Nanobody variants against SpaK

The target is the subtilin biosynthesis sensor protein SpaK from Agathobacter, possibly a single domain of it.

Target sequence: MKFRTENEFTHFKFSDVHVSDIMMSFGTFKICLDNVIIKADNSKNRDIRDMRTNGLILKLSDANIISFIREGFKTYDADGNLKNTTADEEIEETDYIDTFNNFLDGYAYLIEKENENYTFVFDGTDERSYTLIVSASKDECEWDRFMNIEA

Starting nanobody, numbered sequentially along the chain: QWQLVESGGGLVQAGGSLRLSCTASGFIFNLSKMGWYRQTAGNEREWVAFINIAGYTNYADSVKGRFTISRDNAKNTVYLQMNSLKPEDTAVYYCAAMLRFLGENRSFIIYWGQGTPVTVSS

Predicted structure:
Amino acid sequence: MKFRTENEFTHFKFSDVHVSDIMMSFGTFKICLDNVIIKADNSKNRDIRDMRTNGLILKLSDANIISFIREGFKTYDADGNLKNTTADEEIEETDYIDTFNNFLDGYAYLIEKENENYTFVFDGTDERSYTLIVSASKDECEWDRFMNIEA
Amino acid sequence: QWQLVESGGGLVQAGGSLRLSCTASGFIFNLSKMGWYRQTAGNEREWVAFINIAGYTNYADSVKGRFTISRDNAKNTVYLQMNSLKPEDTAVYYCAAMLRFLGENRSFIIYWGQGTPVTVSS
Repeated sequence: MKFRTENEFTHFKFSDVHVSDIMMSFGTFKICLDNVIIKADNSKNRDIRDMRTNGLILKLSDANIISFIREGFKTYDADGNLKNTTADEEIEETDYIDTFNNFLDGYAYLIEKENENYTFVFDGTDERSYTLIVSASKDECEWDRFMNIEA
Repeated sequence: QWQLVESGGGLVQAGGSLRLSCTASGFIFNLSKMGWYRQTAGNEREWVAFINIAGYTNYADSVKGRFTISRDNAKNTVYLQMNSLKPEDTAVYYCAAMLRFLGENRSFIIYWGQGTPVTVSS
């Protein structure tokens, strides 16, 4: 049995989620996620508490990438001295899809929505951090099972 | 007081085992993805293994199946169990704490330890 919601993004929690698939094709953005929290107030959650799932598909319709940044960072040595500062880098549009490969079998620290913008903070498998912002007219989530949250 | 102290390095024969430890001082550990990297002379540091706050692990292909990363949050310590060691595993091993501060003023910070040398003799 599959569960599906439409425009209920805020009734999930996307924190430290595993990314098993990611794609964008002709106005549709899809990402497949493990360890997603399904909040107690989610319309498909019949429990009185938060639950979780694996294999959740998040789909964004009429999707447009507004911003895609390979984040800079600061490096400190063992004595606490600043050793390196690397600036933010914009990902060029021609590199968007290839850059998604850095997220496969990796993690997103957080996915959040503000207005029609969805922000993804990825921990890339190339040892870099990324912020991706996608505008969309609709979000849909689809999953097949509720699992208990281990404390 | 933000410090990372590695220990457990040394000389070992090929096929042997070592366990590296990295102890963090303070609250950095509870907010950190922890990792091990290694470096040989004249080369860039290479990633070996990560463990995130939730306990998910990942490994470089060259060590998968032989190395195991784990964390003990009560002791602020990350471990690297290295089995079936090969001469090409010879390197200085560095502990790293990777912190990401989310929200309006996002930041990404990497703290490095001083390293612990590992030599695997043939």

All complexes here are modeled, and the binding outcomes are predictions drawn from them, not measurements.

Trial 1. Y56L+R100P makes the nanobody less likely to bind than the starting design, by the model. At the start, binder Y56 hydrogen-bonds to target N35 and rests against Y107. Binder R100 forms a salt bridge with target E71, lies along Y109 and V121, and hydrogen-bonds to S129 and T131. Neither new side chain can make those polar contacts, and proline also restricts the backbone. The variant has no reliable pose, and the two effects cannot be separated.

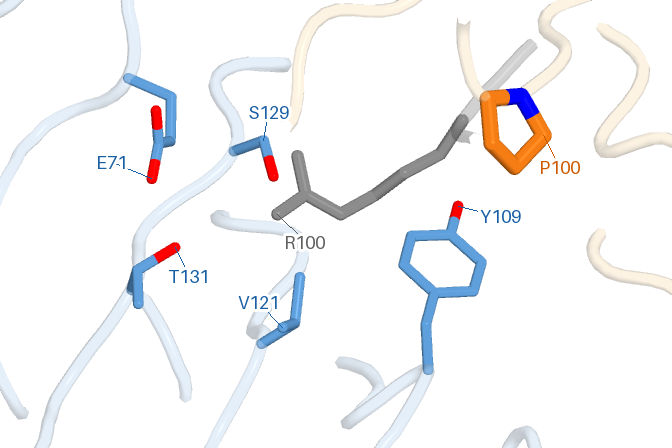
R100P with the old side chain in gray, the new one in orange, and target E71, Y109, V121, S129 and T131 in blue. The close-ups each come from a single predicted structure, whose polar contacts are dashed; a bond that most other predictions lack is treated as absent in the text.

Trial 2. With R100Y+F108S, the model rates binding as less likely. The swaps remove the charge facing target E71 and the ring that lies against target F73 and S129. Either loss could matter, but the variant cannot be placed with confidence.

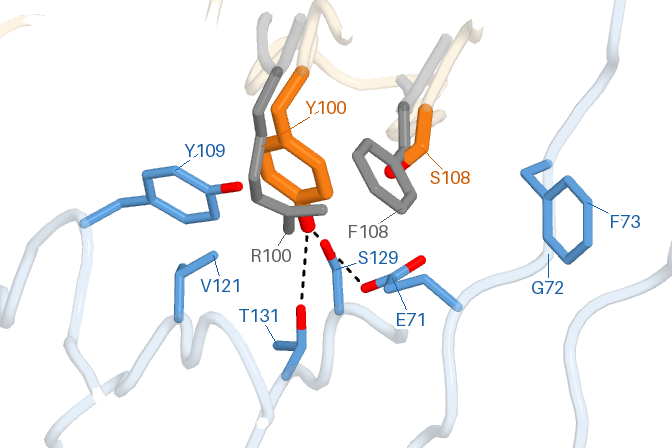
R100Y+F108S near target E71, F73, Y109 and S129.

Trial 3. R106G lowers the predicted likelihood of binding. Binder R106, in CDR3, only grazes target E71, T119, V121 and T131, so its contacts explain little. Glycine may loosen the loop or remove a useful charge near acidic residues, though there is no dependable pose to check this against.

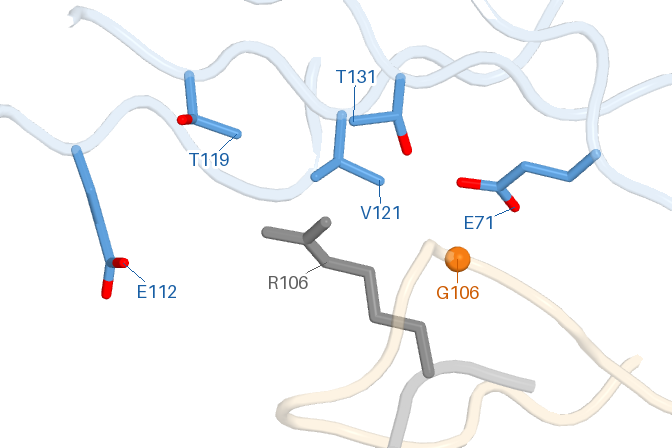
R106G beside target E71, E112, T119, V121 and T131.

Trial 4. R100K is more likely to bind, by the model, and becomes the current lead. This CDR3 lysine keeps the salt bridge to target E71, the contact with Y109 and the hydrogen bond to S129. It gives up target V121 and T131 and packs against S129, while binder I110 gains contact with target T75. The smaller charged group may fit the site more easily.

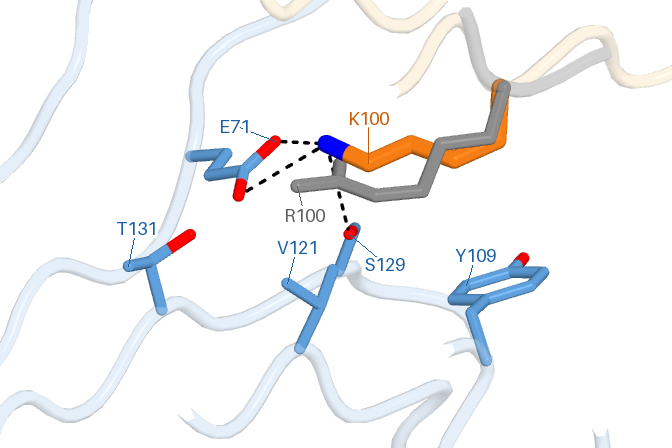
R100K among target E71, Y109, V121, S129 and T131.

Trial 5. K33N leaves the design far less likely to bind than the current lead, according to the model. Binder K33, in CDR1, sits against target D123 and forms a salt bridge with it. Asparagine is shorter and neutral, and no clear pose emerges, which suggests that this charge pair is an anchor.

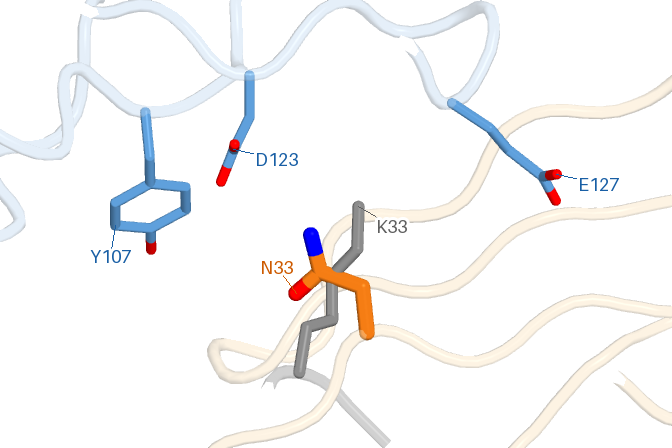
K33N with target Y107, D123 and E127.

Trial 6. K100L reduces the modeled chance of binding. Leucine touches target Y109 and V121 but cannot form lysine's salt bridge to E71 or its hydrogen bond to S129. Elsewhere, binder L102 loses target Y109 and binder R106 loses a salt bridge to target E112, while binder W47 meets target E127. Nonpolar contact seems a poor substitute for charge at position 100.

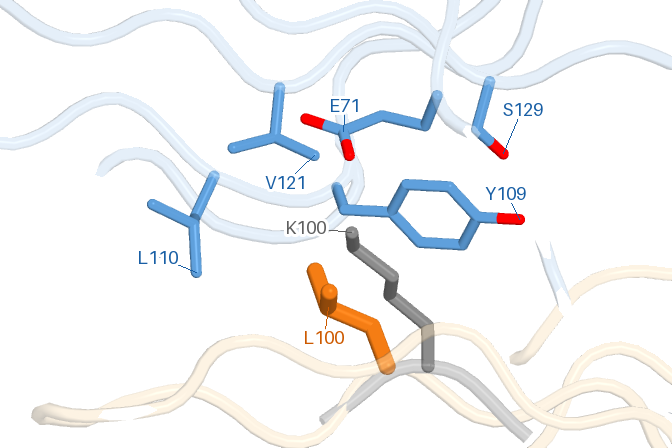
K100L and target E71, Y109, L110, V121 and S129.

Trial 7. For I110Y, binding is predicted to be less likely. Like isoleucine, this CDR3 tyrosine lies against target F73 and T75 and pairs its backbone with the strand at K74 and Y76. It adds a hydrogen bond to the backbone of target E127, but binder K100 loses its bond to target S129. The larger side chain may disturb the neighboring fit.

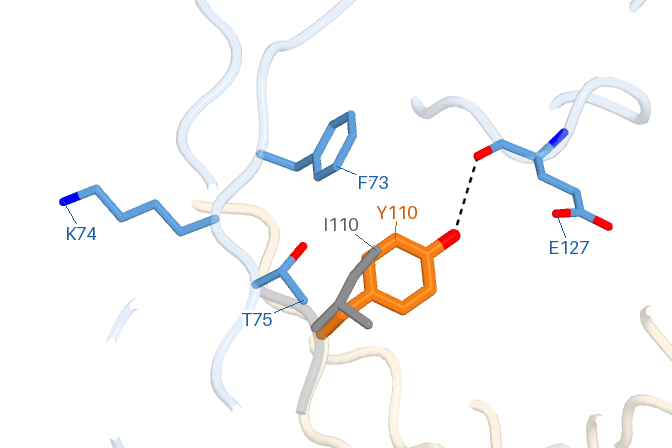
I110Y next to target F73, K74, T75 and E127.

Trial 8. The model finds F108W less likely to bind. Tryptophan at this CDR3 position retains the packing against target F73 and S129 and the backbone bond to K74, and binder W47 gains contact with target E127. These contacts do not explain the decline.

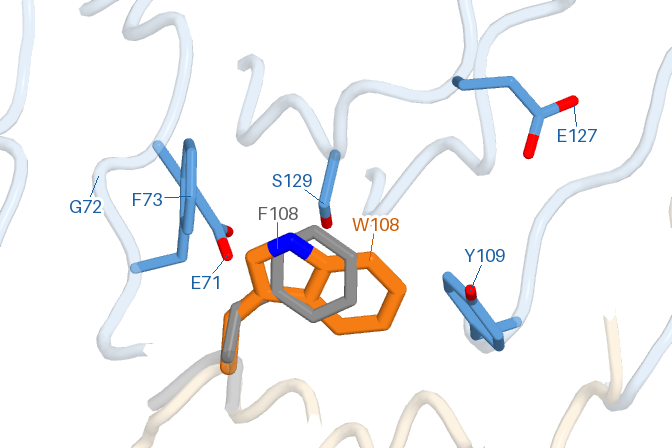
F108W with target E71, G72, F73, Y109, E127 and S129.

Trial 9. N52V makes binding less likely in the model. Binder N52, in CDR2, only brushes target Y107, and valine makes no lasting target contact. Binder Y37 gains a hydrogen bond to target E127, so the contacts give no clear cause. A change in the loop's preferred shape is one possibility.

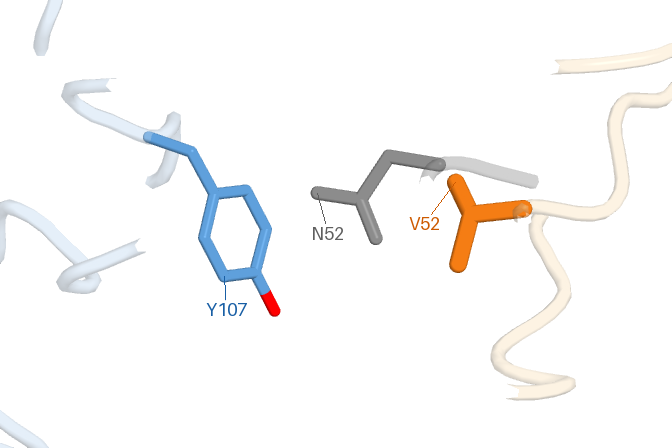
N52V beside target Y107.

Trial 10. L102F is far more likely to bind, by the model, and joins R100K in the current lead. The CDR3 phenylalanine meets the same target residues as leucine (Y109, L110 and V121), and its flat ring probably fills this hydrophobic patch better. Binder Y56 regains its packing and hydrogen bond with target N35, and binder R106 settles against target E71. The links from binder K100 to target S129 (hydrogen bond) and from binder R106 to target E112 are lost.

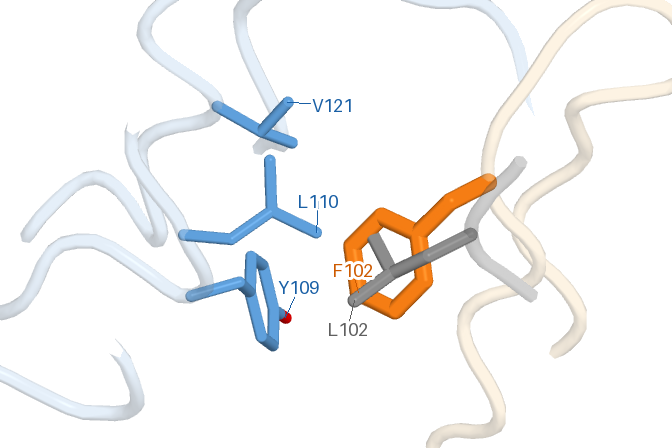
L102F with target Y109, L110 and V121.

Trial 11. K100R makes predicted binding far less likely. Arginine keeps the salt bridge to target E71 and the contact with Y109, and trades packing against S129 for hydrogen bonds to S129 and T131. Binder Y56 loses its hydrogen bond to target N35. As in trial 4, lysine is favored despite arginine's extra polar contacts, perhaps because the broader group shifts how the nanobody sits.

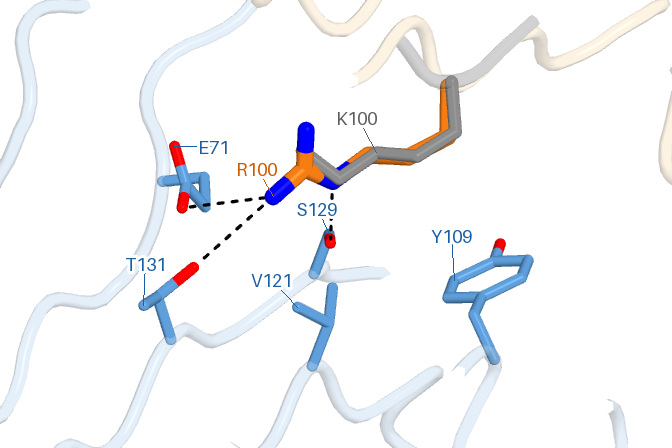
K100R near target E71, Y109, V121, S129 and T131.

Trial 12. With I110P, the design is far less likely to bind in the model. Binder I110 rests on target F73 and makes backbone hydrogen bonds with K74 and Y76. Proline has no backbone NH to donate and suits a strand poorly, so it probably breaks this pairing. No trustworthy pose is found.

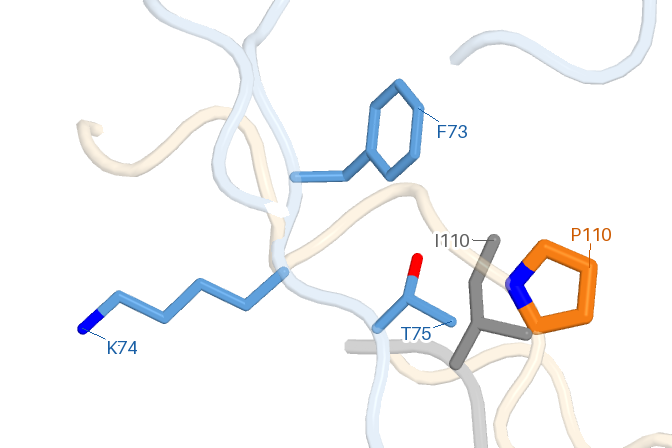
I110P laid onto the earlier design's pose, with target F73, K74 and T75.

Trial 13. R106H sharply lowers the computed likelihood of binding. In the current lead, binder R106 forms salt bridges with target E71 and D88. Histidine touches and hydrogen-bonds to D88 but makes neither bridge, and binder K100 loses its packing against target S129. Together with trial 3, this suggests a need for a long, positive side chain.

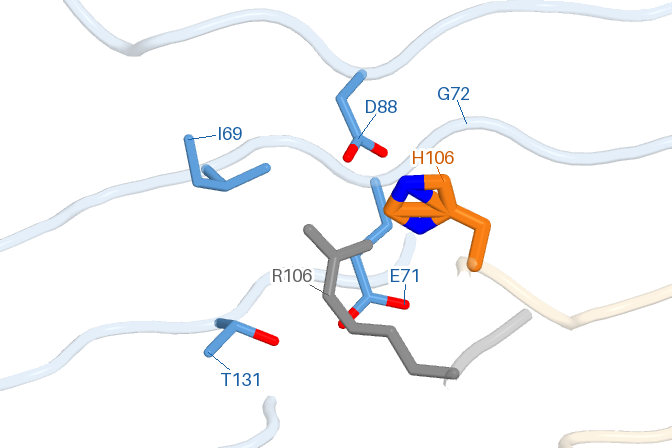
R106H among target I69, E71, G72, D88 and T131.

Trial 14. F108H is far less likely to bind, the model predicts. Binder F108 now nestles against target F73, R128 and S129 while its backbone bonds to K74, and the histidine variant has no well-defined pose. A smaller, more polar ring probably covers this surface poorly. Since tryptophan also falls short, both size and polarity appear to matter.

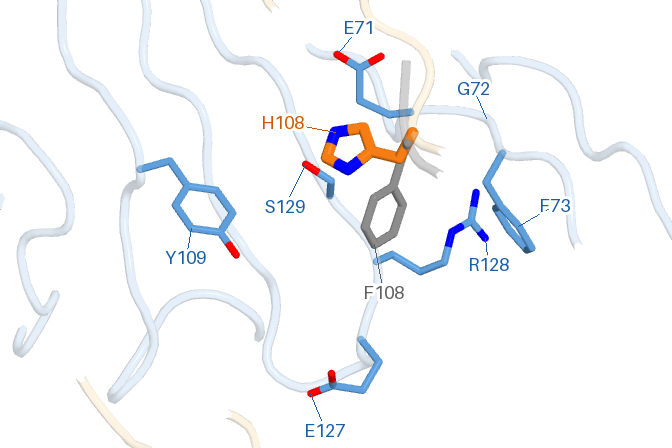
F108H near target F73, Y109, E127, R128 and S129.

Trial 15. I53M+Y56F leaves the modeled likelihood of binding about the same, and neither CDR2 swap is carried forward. Binder I53 hardly reaches target D16, and methionine finds no stable partner. Binder F56 stays against target Y107 but, lacking the hydroxyl, lets go of N35. Binder K33 also loses its packing against target D123. The bond to N35 seems dispensable, unless the swaps offset each other.

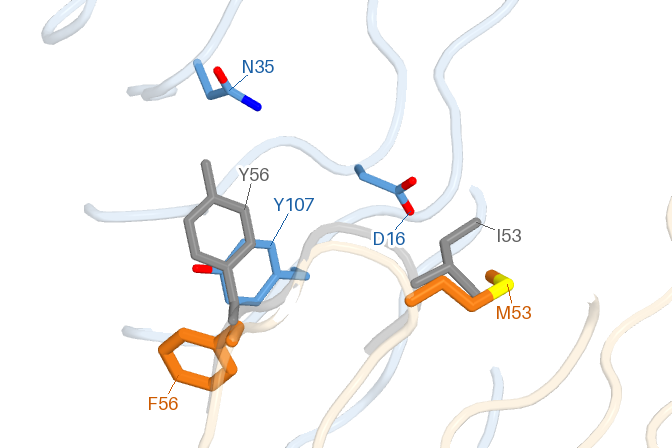
I53M+Y56F with target D16, N35 and Y107.

Trial 16. After F102W, binding is far less likely by the model. Tryptophan still meets target Y109 and L110 but no longer V121. Binder Y56 also parts from target N35, and binder R106 stops packing against target E71. The patch seems to have room for phenylalanine, while the larger indole may displace the surrounding loops.

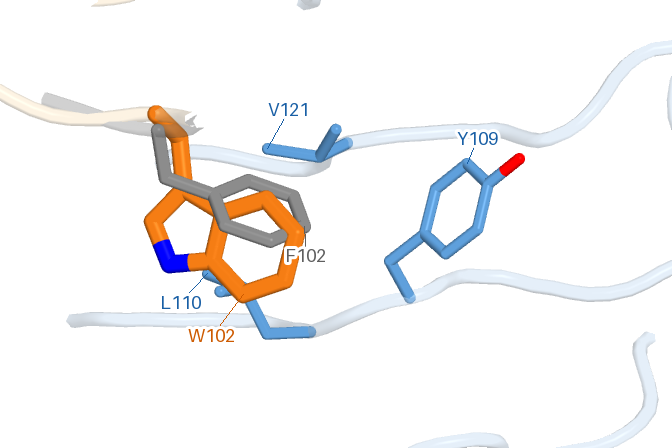
F102W beside target Y109, L110 and V121.

Trial 17. The model rates F50H+I53R as more likely to bind, and both CDR2 swaps enter the current lead. Where isoleucine only skimmed target D16, binder R53 packs against it, forms a salt bridge with it and hydrogen-bonds to the backbone of target Y109. Binder H50 rests against target E127, which F50 was scarcely touching by this stage, while binder Y56 loses its packing against target N35. The new charge pair is a plausible contributor, but neither swap is tested alone.

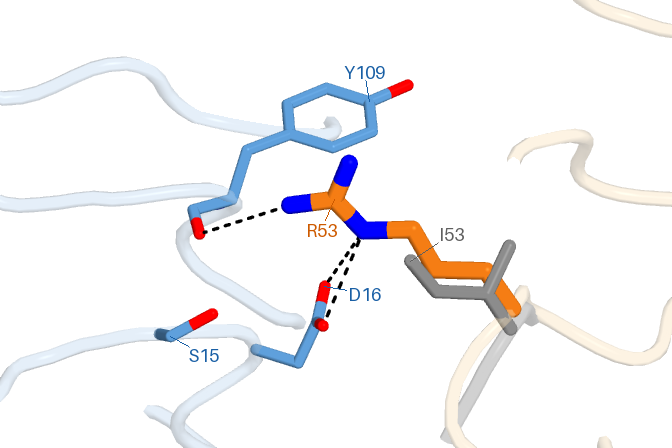
I53R with target S15, D16 and Y109.

Trial 18. I110D makes the nanobody far less likely to bind, by the model, and leaves its pose uncertain. Isoleucine covers target F73 alongside the backbone pairing with K74 and Y76. Aspartate would put a charge against that ring and tends to be a poor strand former, and either could undermine the pairing.

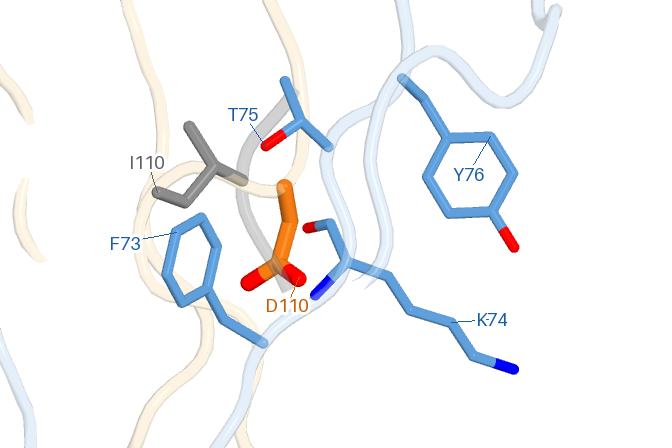
I110D laid onto the earlier design's pose, with target F73, K74, T75 and Y76.

The best design overall comes from trial 17 and carries F50H+I53R+R100K+L102F. By the model it is far more likely to bind than the start, and its interface is predicted with confidence.

Final sequence: QWQLVESGGGLVQAGGSLRLSCTASGFIFNLSKMGWYRQTAGNEREWVAHINRAGYTNYADSVKGRFTISRDNAKNTVYLQMNSLKPEDTAVYYCAAMLKFFGENRSFIIYWGQGTPVTVSS

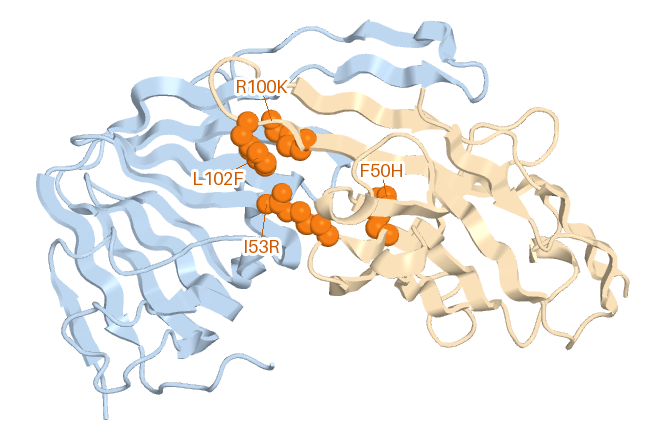
The whole final complex, with the target in pale blue, the binder in pale orange and the side chains that differ from the start as orange spheres.

The predictions favor a binder whose backbone at F108, I110 and W112 pairs with the target at K74, Y76 and A78. Along this stretch they prefer phenylalanine at 108 and isoleucine at 110, both against target F73. Binder position 102 does best with phenylalanine, ahead of both leucine and tryptophan, on the patch formed by target Y109, L110 and V121.

Around this core, the predictions favor positive side chains facing the target's acids: binder K33 at target D123, lysine rather than arginine at binder position 100 for target E71, and binder R106 between target E71 and D88. Binder H50 and R53 are favored as a pair, facing target E127 and D16, and an aromatic ring at binder position 56 keeps contact with target Y107. They disfavor removing the charges at binder positions 33, 100 and 106, as well as tryptophan at 102 or 108, histidine at 108, valine at 52, and proline, aspartate or tyrosine at 110.